Client: How does a helical binder grip a sheet where greasy side chains lie among charged ones? My target is a bacterial SnoaL-like domain-containing protein.

Target sequence: MSNIQLIEKVYETFAAGDMDGWASLHTSDFEFKYLGNLPFSGTFVGPQNAINECFSNIPKYLENFLVTPKRMFECEDTVFVHIHMTATNLDTEAMHMFVVNEGRVKKFQGFDNTGLMTEAFINNN

Starting minibinder, 72 residues: PKYIIELLEKGEFDKVEIELEKLVKAVKEPKRKEAAEAALEFQEQGLLVIAQGDEEQIRLAVKVIRHQIEKI

The two are predicted to dock like this:
Amino acid sequence: MSNIQLIEKVYETFAAGDMDGWASLHTSDFEFKYLGNLPFSGTFVGPQNAINECFSNIPKYLENFLVTPKRMFECEDTVFVHIHMTATNLDTEAMHMFVVNEGRVKKFQGFDNTGLMTEAFINNN
Amino acid sequence: PKYIIELLEKGEFDKVEIELEKLVKAVKEPKRKEAAEAALEFQEQGLLVIAQGDEEQIRLAVKVIRHQIEKI
């Protein structure tokens, strides 16, 4: 399975809510980094920790949250993904970065406009 | 494309974007136009990585921009 096919499955399992499938695509020491001052921002080690501390909290703040990959750019063991991020009152684009190690995702970092995300929060509308 | 790569190597990212925009408009051959559009797409969004990333992340983002330009 190519790195691109691996990352395609990451987005597929995430969108389907298949968290066991999603977790299986990552290393046990996987690092999920999401910068900014969002309530679910931070650095989370381990795929289950990212699920429990980041992903489970997103629906509390953003309604109809959806991430759609537009184009993937592979370089070395890294895949950058141009994404479309939508939710109620949110329509923006961002960059995701994945580092792959031996067929599993070892690191993720999101690069986006957290100010626009905060403006779209349920509590602000 | 060689001039655009020279700009990129100097770190003149605003100029890289301008030249890629010109190239997208000027190129007629579909495969070359698609390659130019992919380069511009990554350049525009890759500025987020350049602004927020560490040195290694920035190096990788710049390498992607160069690789996309080389496909044109």

Consultant: It has to cover the nonpolar surface while leaving polar groups with partners or water. The structures here, and every verdict on binding, are computed rather than measured.

Client: The first step is Q45R, in binder helix 3, where glutamine touches target H82 and hydrogen-bonds to E93. Is the variant predicted to bind more strongly or more weakly than the start?

Consultant: More weakly. Arginine lies against target H82, E93 and M95 without that bond, and helix 4 loses contacts with target E76. A long cation may shift the docking.

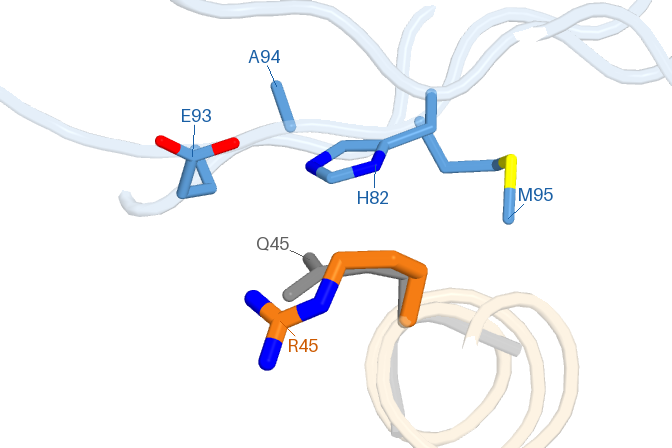
Q45R near target H82, E93 and M95, with the old side chain gray, the new one orange and target residues blue. Here and below, any dashes link polar atoms that lie close in one sampled model; only those that persist from model to model count as bonds in the text.

Client: In helix 3, A38 touches target R71, and F42 touches F73, F80 and M95. Does A38K with F42L leave affinity intact?

Consultant: Predicted affinity actually increases, making this the current lead. K38 touches target R71 despite their like charges, L42 keeps only F73, and binder A61 now reaches target F80. The smaller leucine may let the helices settle differently, but neither mutation is isolated.

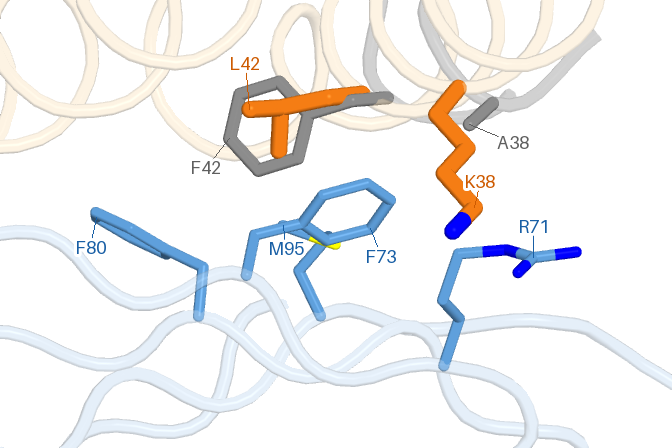
F42L and A38K with target R71, F73, F80 and M95.

Client: Binder L48 touches target A94, while Q57, in helix 4, touches M97 and F111 and hydrogen-bonds to Q109. Is L48I with Q57M predicted to strengthen or weaken binding?

Consultant: To weaken it greatly. No reliable bound arrangement emerges, so contacts cannot explain the loss.

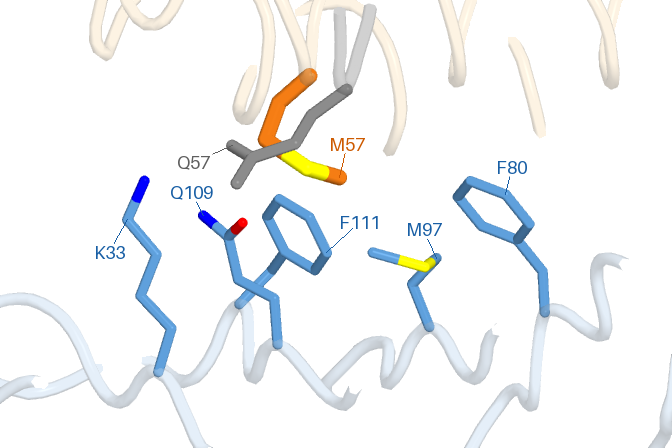
Q57M with target M97, Q109 and F111.

Client: Binder Q52 touches target F111 and hydrogen-bonds to the D112 backbone; binder Q68 touches target F73. Does Q52M with Q68N make a stronger or weaker binder than the current lead?

Consultant: A weaker one, as modelled. M52 still meets target F111 but lacks the backbone bond, and N68 only grazes F73. Either loss could contribute.

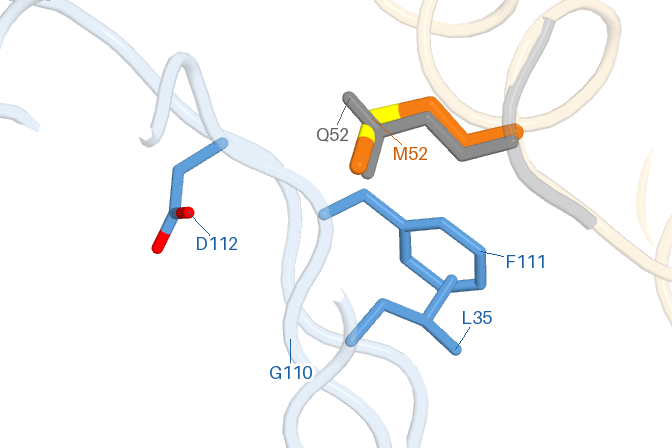
Q52M with target L35, G110, F111 and D112.

Client: E41, in helix 3, forms a salt bridge with target R71, hydrogen-bonds to H82 and touches F73. H67, in helix 4, touches target C75. Does affinity survive E41Q with H67K?

Consultant: No, predicted affinity drops sharply. Q41 hydrogen-bonds to target R71 and H82, and K67 to the E74 backbone. A neutral amide may be a poor substitute for the charge pair, though H67K could share the blame.

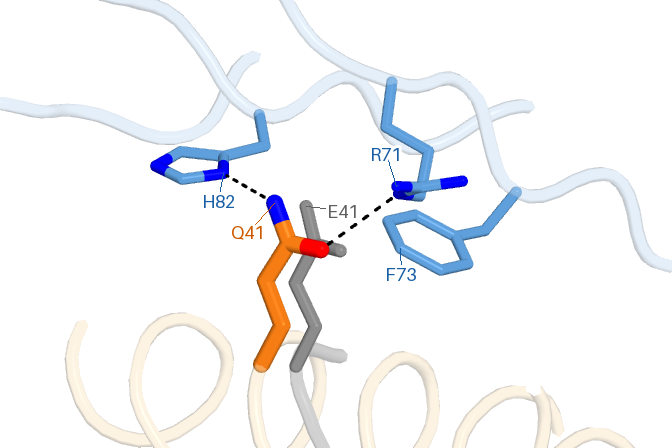
E41Q with target R71, F73 and H82.

Client: V49, in helix 3, rests against target F80 and F111. Should V49I strengthen or weaken binding?

Consultant: It is predicted to weaken it. Isoleucine keeps both contacts and adds target M95, so the contacts alone don't explain this. Perhaps the space is too tight for another carbon.

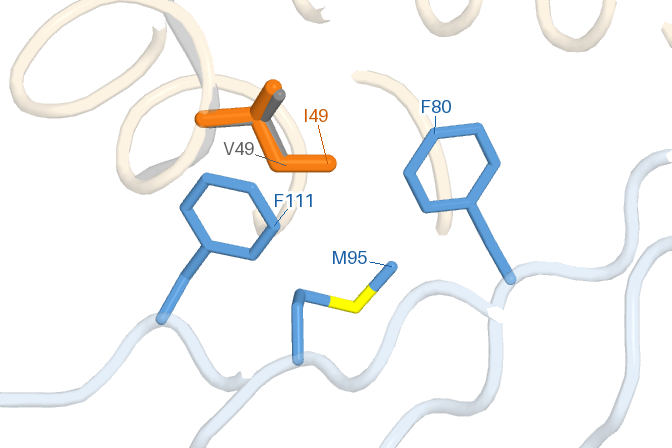
V49I with target F80, M95 and F111.

Client: Binder G53, in the loop between these helices, just brushes target F111. Which describes G53N, stronger or weaker?

Consultant: Much weaker, by prediction. Asparagine finds no lasting partner, and binder Q52 loses its bond to the target D112 backbone. The turn may need backbone angles that glycine adopts more easily.

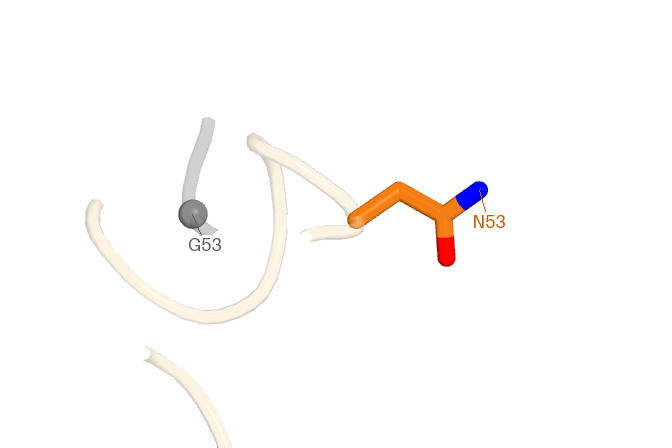
G53N, with the old binder laid onto the new pose and no target residue close enough to draw.

Client: Binder E41 pairs with target R71 and H82. K63, in helix 4, touches target C75, forms a salt bridge with E76 and hydrogen-bonds to T78. Does E41M with K63A preserve affinity?

Consultant: No, computed affinity falls steeply. M41 merely rests on target R71 and F73, and A63 hardly reaches C75. Removing polar links from both helices probably hurts, though their shares can't be separated.

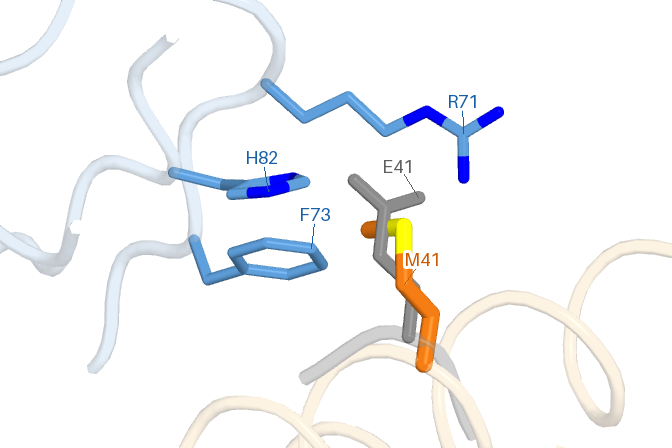
E41M with target R71, F73 and H82.

Client: Is K63V alone, replacing that lysine beside target C75, E76 and T78, expected to strengthen or weaken binding?

Consultant: To weaken it severely, leaving no trustworthy pose. Valine is short and branches next to the backbone, which may suit this helical position poorly.

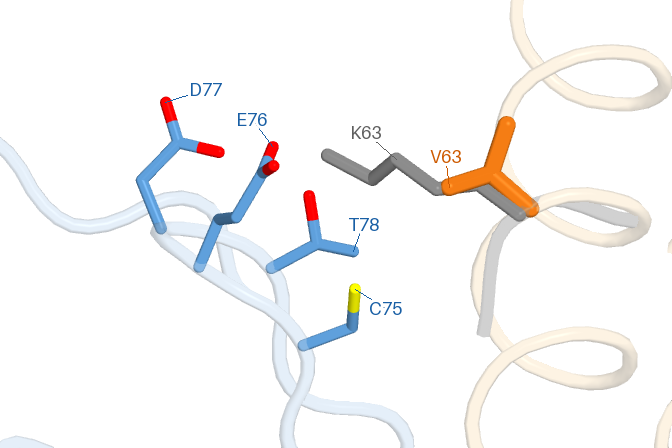
K63V laid onto the earlier design's pose, with target C75, E76, D77 and T78.

Client: Back at binder V49, against target F80 and F111, does V49F give a stronger or weaker binder?

Consultant: A far weaker one, in the prediction. The ring meets target M95 and F111 but not F80, and binder Q45, L48 and Q52 each lose an interaction. As with isoleucine, extra bulk seems not to fit.

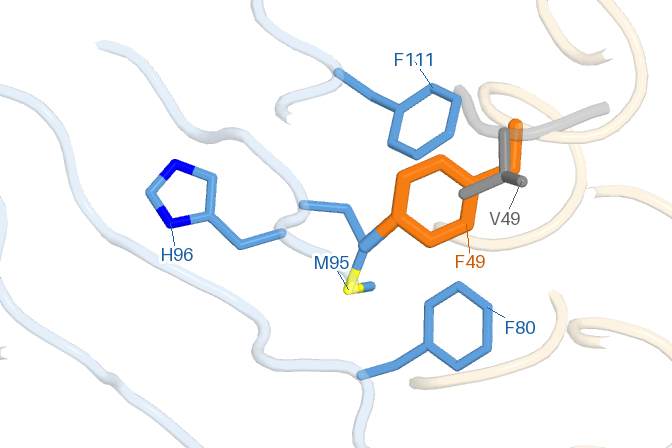
V49F with target F80, M95, H96 and F111.

Client: Does E41T, changing only the binder's partner for target R71, F73 and H82, leave affinity intact?

Consultant: No, predicted affinity plunges, and the binder has no convincing placement. Threonine presumably lacks both the reach and the charge to link target R71 and H82.

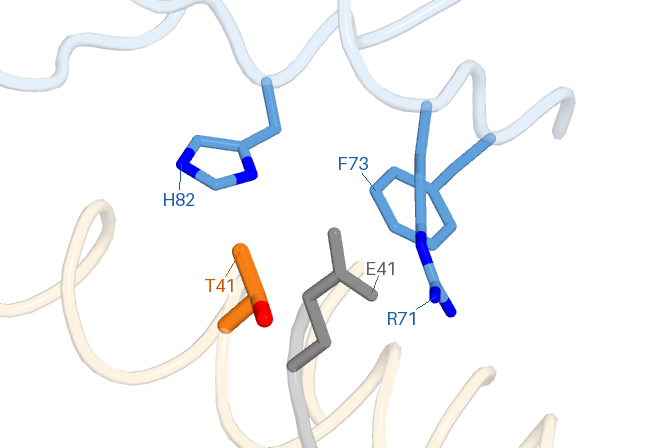
E41T with target R71, F73 and H82.

Client: Binder Q57 touches target M97 and F111 and hydrogen-bonds to Q109. Does Q57A strengthen or weaken binding?

Consultant: It is predicted to strengthen it, and joins A38K and F42L in the current lead. Alanine keeps only target F111, but salt bridges appear from binder D54 to target K33 and from binder E56 to target K107. Trimming the side chain may let these neighbours approach their partners.

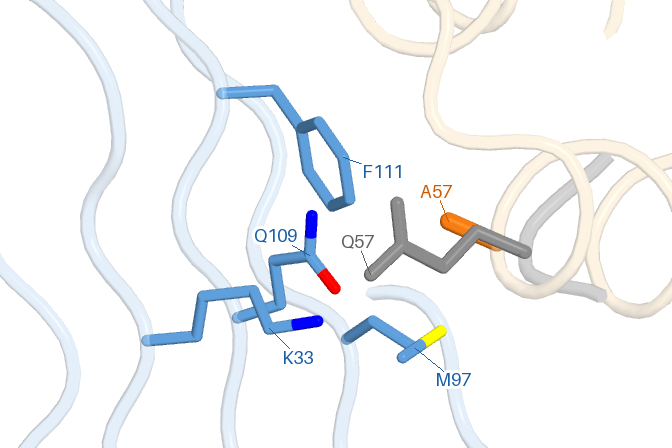
Q57A with target K33, M97, Q109 and F111.

Client: Q68, in helix 4, leans on target F73. Is Q68E stronger or weaker than the current lead?

Consultant: Neither; modelled binding is equivalent, so the lead stays. Glutamate also leans on target F73, suggesting that this contact is indifferent to the added charge.

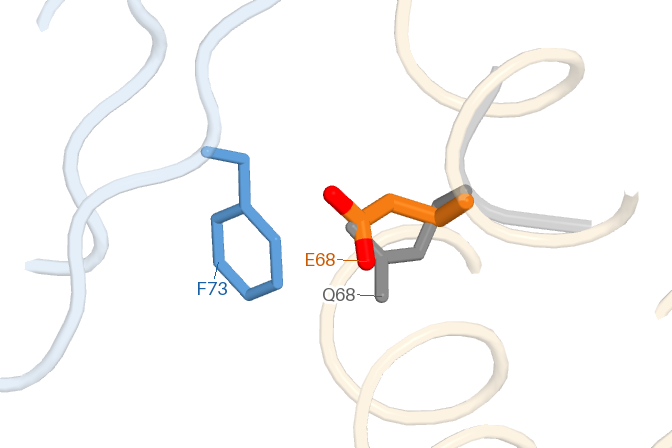
Q68E with target F73.

Client: In the binder's loop, D54 pairs with target K33 and hydrogen-bonds to Q109. Does affinity hold with D54I?

Consultant: No, it is predicted to drop heavily, with no dependable pose. Isoleucine can make neither polar interaction, which is the likely cost.

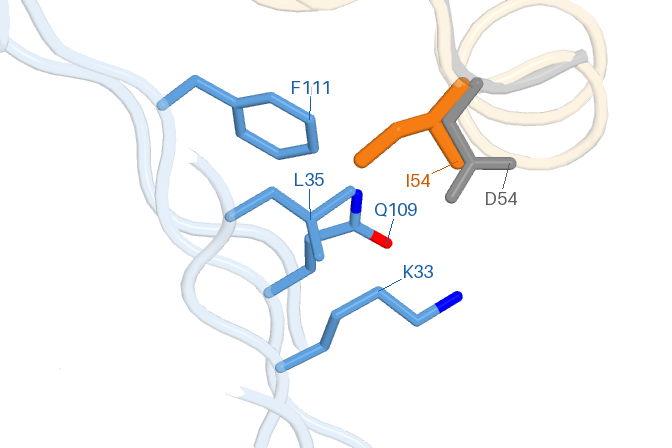
D54I laid onto the earlier design's pose, with target K33, L35, Q109 and F111.

Client: Binder Q43, in helix 3, and I58, in helix 4, have no persistent target contact. Should Q43M with I58L strengthen or weaken binding?

Consultant: The prediction is that it weakens. Neither new residue engages the target, yet binder L48 loses target A94, V49 loses F80 and F111, and binder L47 meets F80 instead. Changes outside the interface may reposition helix 3.

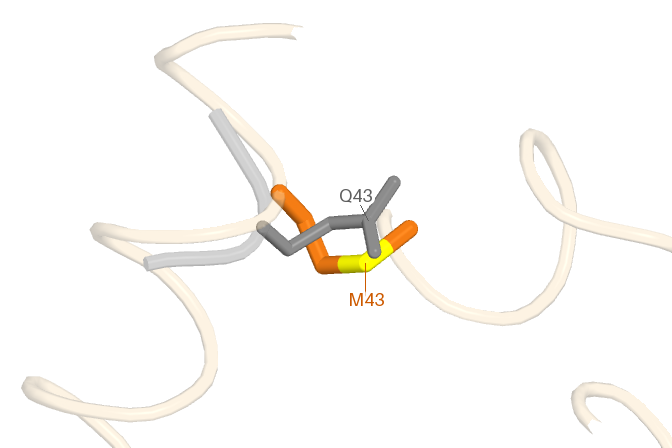
Q43M, with no target residue close enough to draw.

Client: Binder Q45 now touches target H82 and M95. Is Q45F a stronger binder or a weaker one?

Consultant: Neither; it is predicted to bind equivalently and isn't kept. The ring holds both contacts and adds target E93, so there seems to be room here, but little reward for filling it.

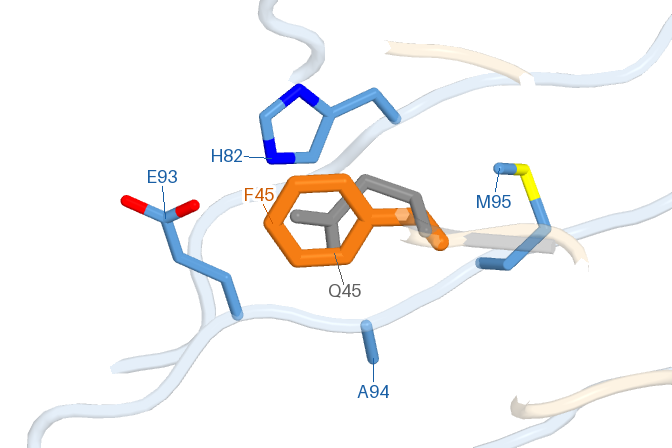
Q45F with target H82, E93, A94 and M95.

Client: This step pairs Q45V, at that same site, with K63L. Binder K63 now has salt bridges to target E76 and D77, alongside its C75 and T78 contacts. Is affinity intact?

Consultant: Yes, computed affinity is intact, and the lead is unchanged. V45 keeps target H82 and M95, while L63 keeps only C75. The lysine's charge therefore looks dispensable in this design, unless Q45V compensates. Leucine suits a helix better than valine, though K63V also came from a different lead.

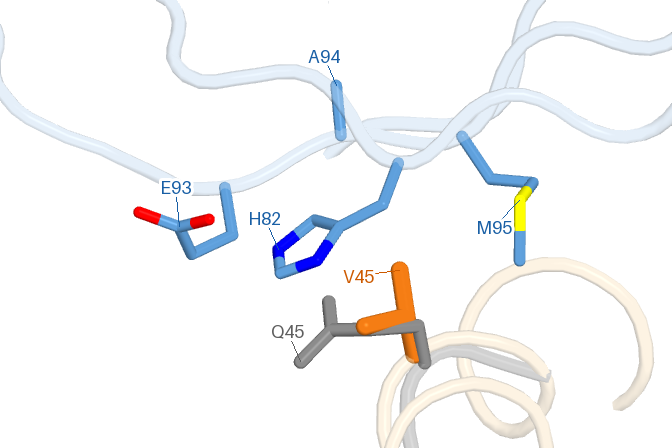
Q45V with target H82, E93, A94 and M95.

Client: Binder Q52 now touches target L35 and F111 and hydrogen-bonds to Q109 and the G110 backbone. V64, in helix 4, nestles among target F73, C75, T78 and F80. Is Q52E with V64L predicted to strengthen or weaken binding?

Consultant: To weaken it drastically, with no credible docking. Glutamate lacks glutamine's hydrogen-bond donor, and leucine may overfill the valine's niche; either could be responsible.

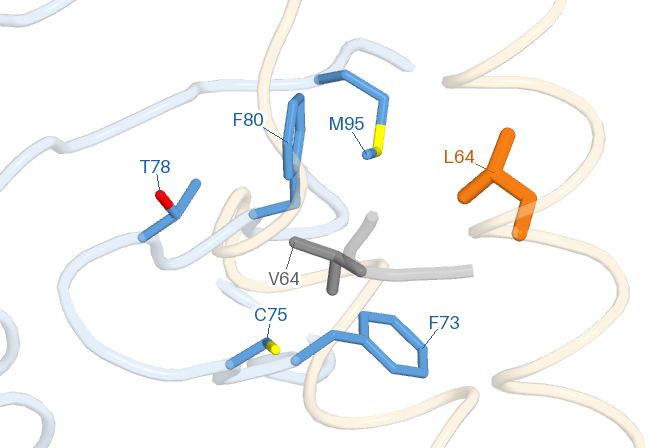
V64L laid onto the earlier design's pose, with target F73, C75, T78 and F80.

Client: Is Q68A, shortening the binder glutamine beside target F73, stronger or weaker?

Consultant: Neither, by prediction, so it isn't adopted. Alanine gives up the contact, which apparently matters little. That makes Q52M the likelier cause of the earlier loss with Q68N.

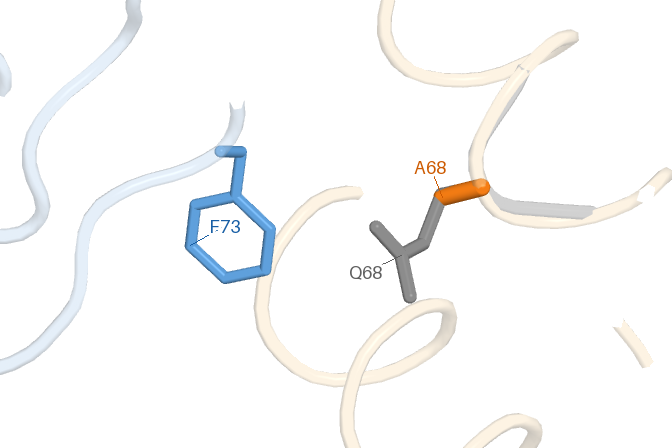
Q68A with target F73.

Client: Which design comes out best overall?

Consultant: The one carrying A38K, F42L and Q57A, predicted to bind far better than the start, with a confidently modelled interface.

Final sequence: PKYIIELLEKGEFDKVEIELEKLVKAVKEPKRKEAAEKALELQEQGLLVIAQGDEEAIRLAVKVIRHQIEKI

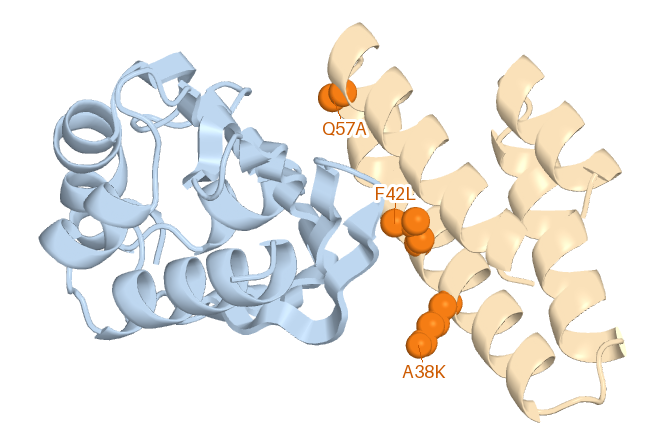
The final complex, with the target pale blue, the binder pale orange and side chains that differ from the start as orange spheres.

Client: So what does this target want from a binder?

Consultant: The predictions favor compact nonpolar side chains over the target's aromatic patch of F73, F80 and F111, supplied by binder L42, V49, A57, L60, A61 and V64. The clearest evidence is for valine at 49 and alanine at 57.

Around that patch they favor matched polar groups: binder E41 for target R71 and H82, binder D54 for target K33 and Q109, and probably binder Q52 for the target backbone. The loop does better with glycine at 53 than with asparagine.

Binder position 68 is permissive, 45 accepts phenylalanine, and valine at 45 is tolerated together with leucine at 63. The predictions argue against arginine at 45, valine at 63, extra bulk at 49 and removing the acids at 41 or 54.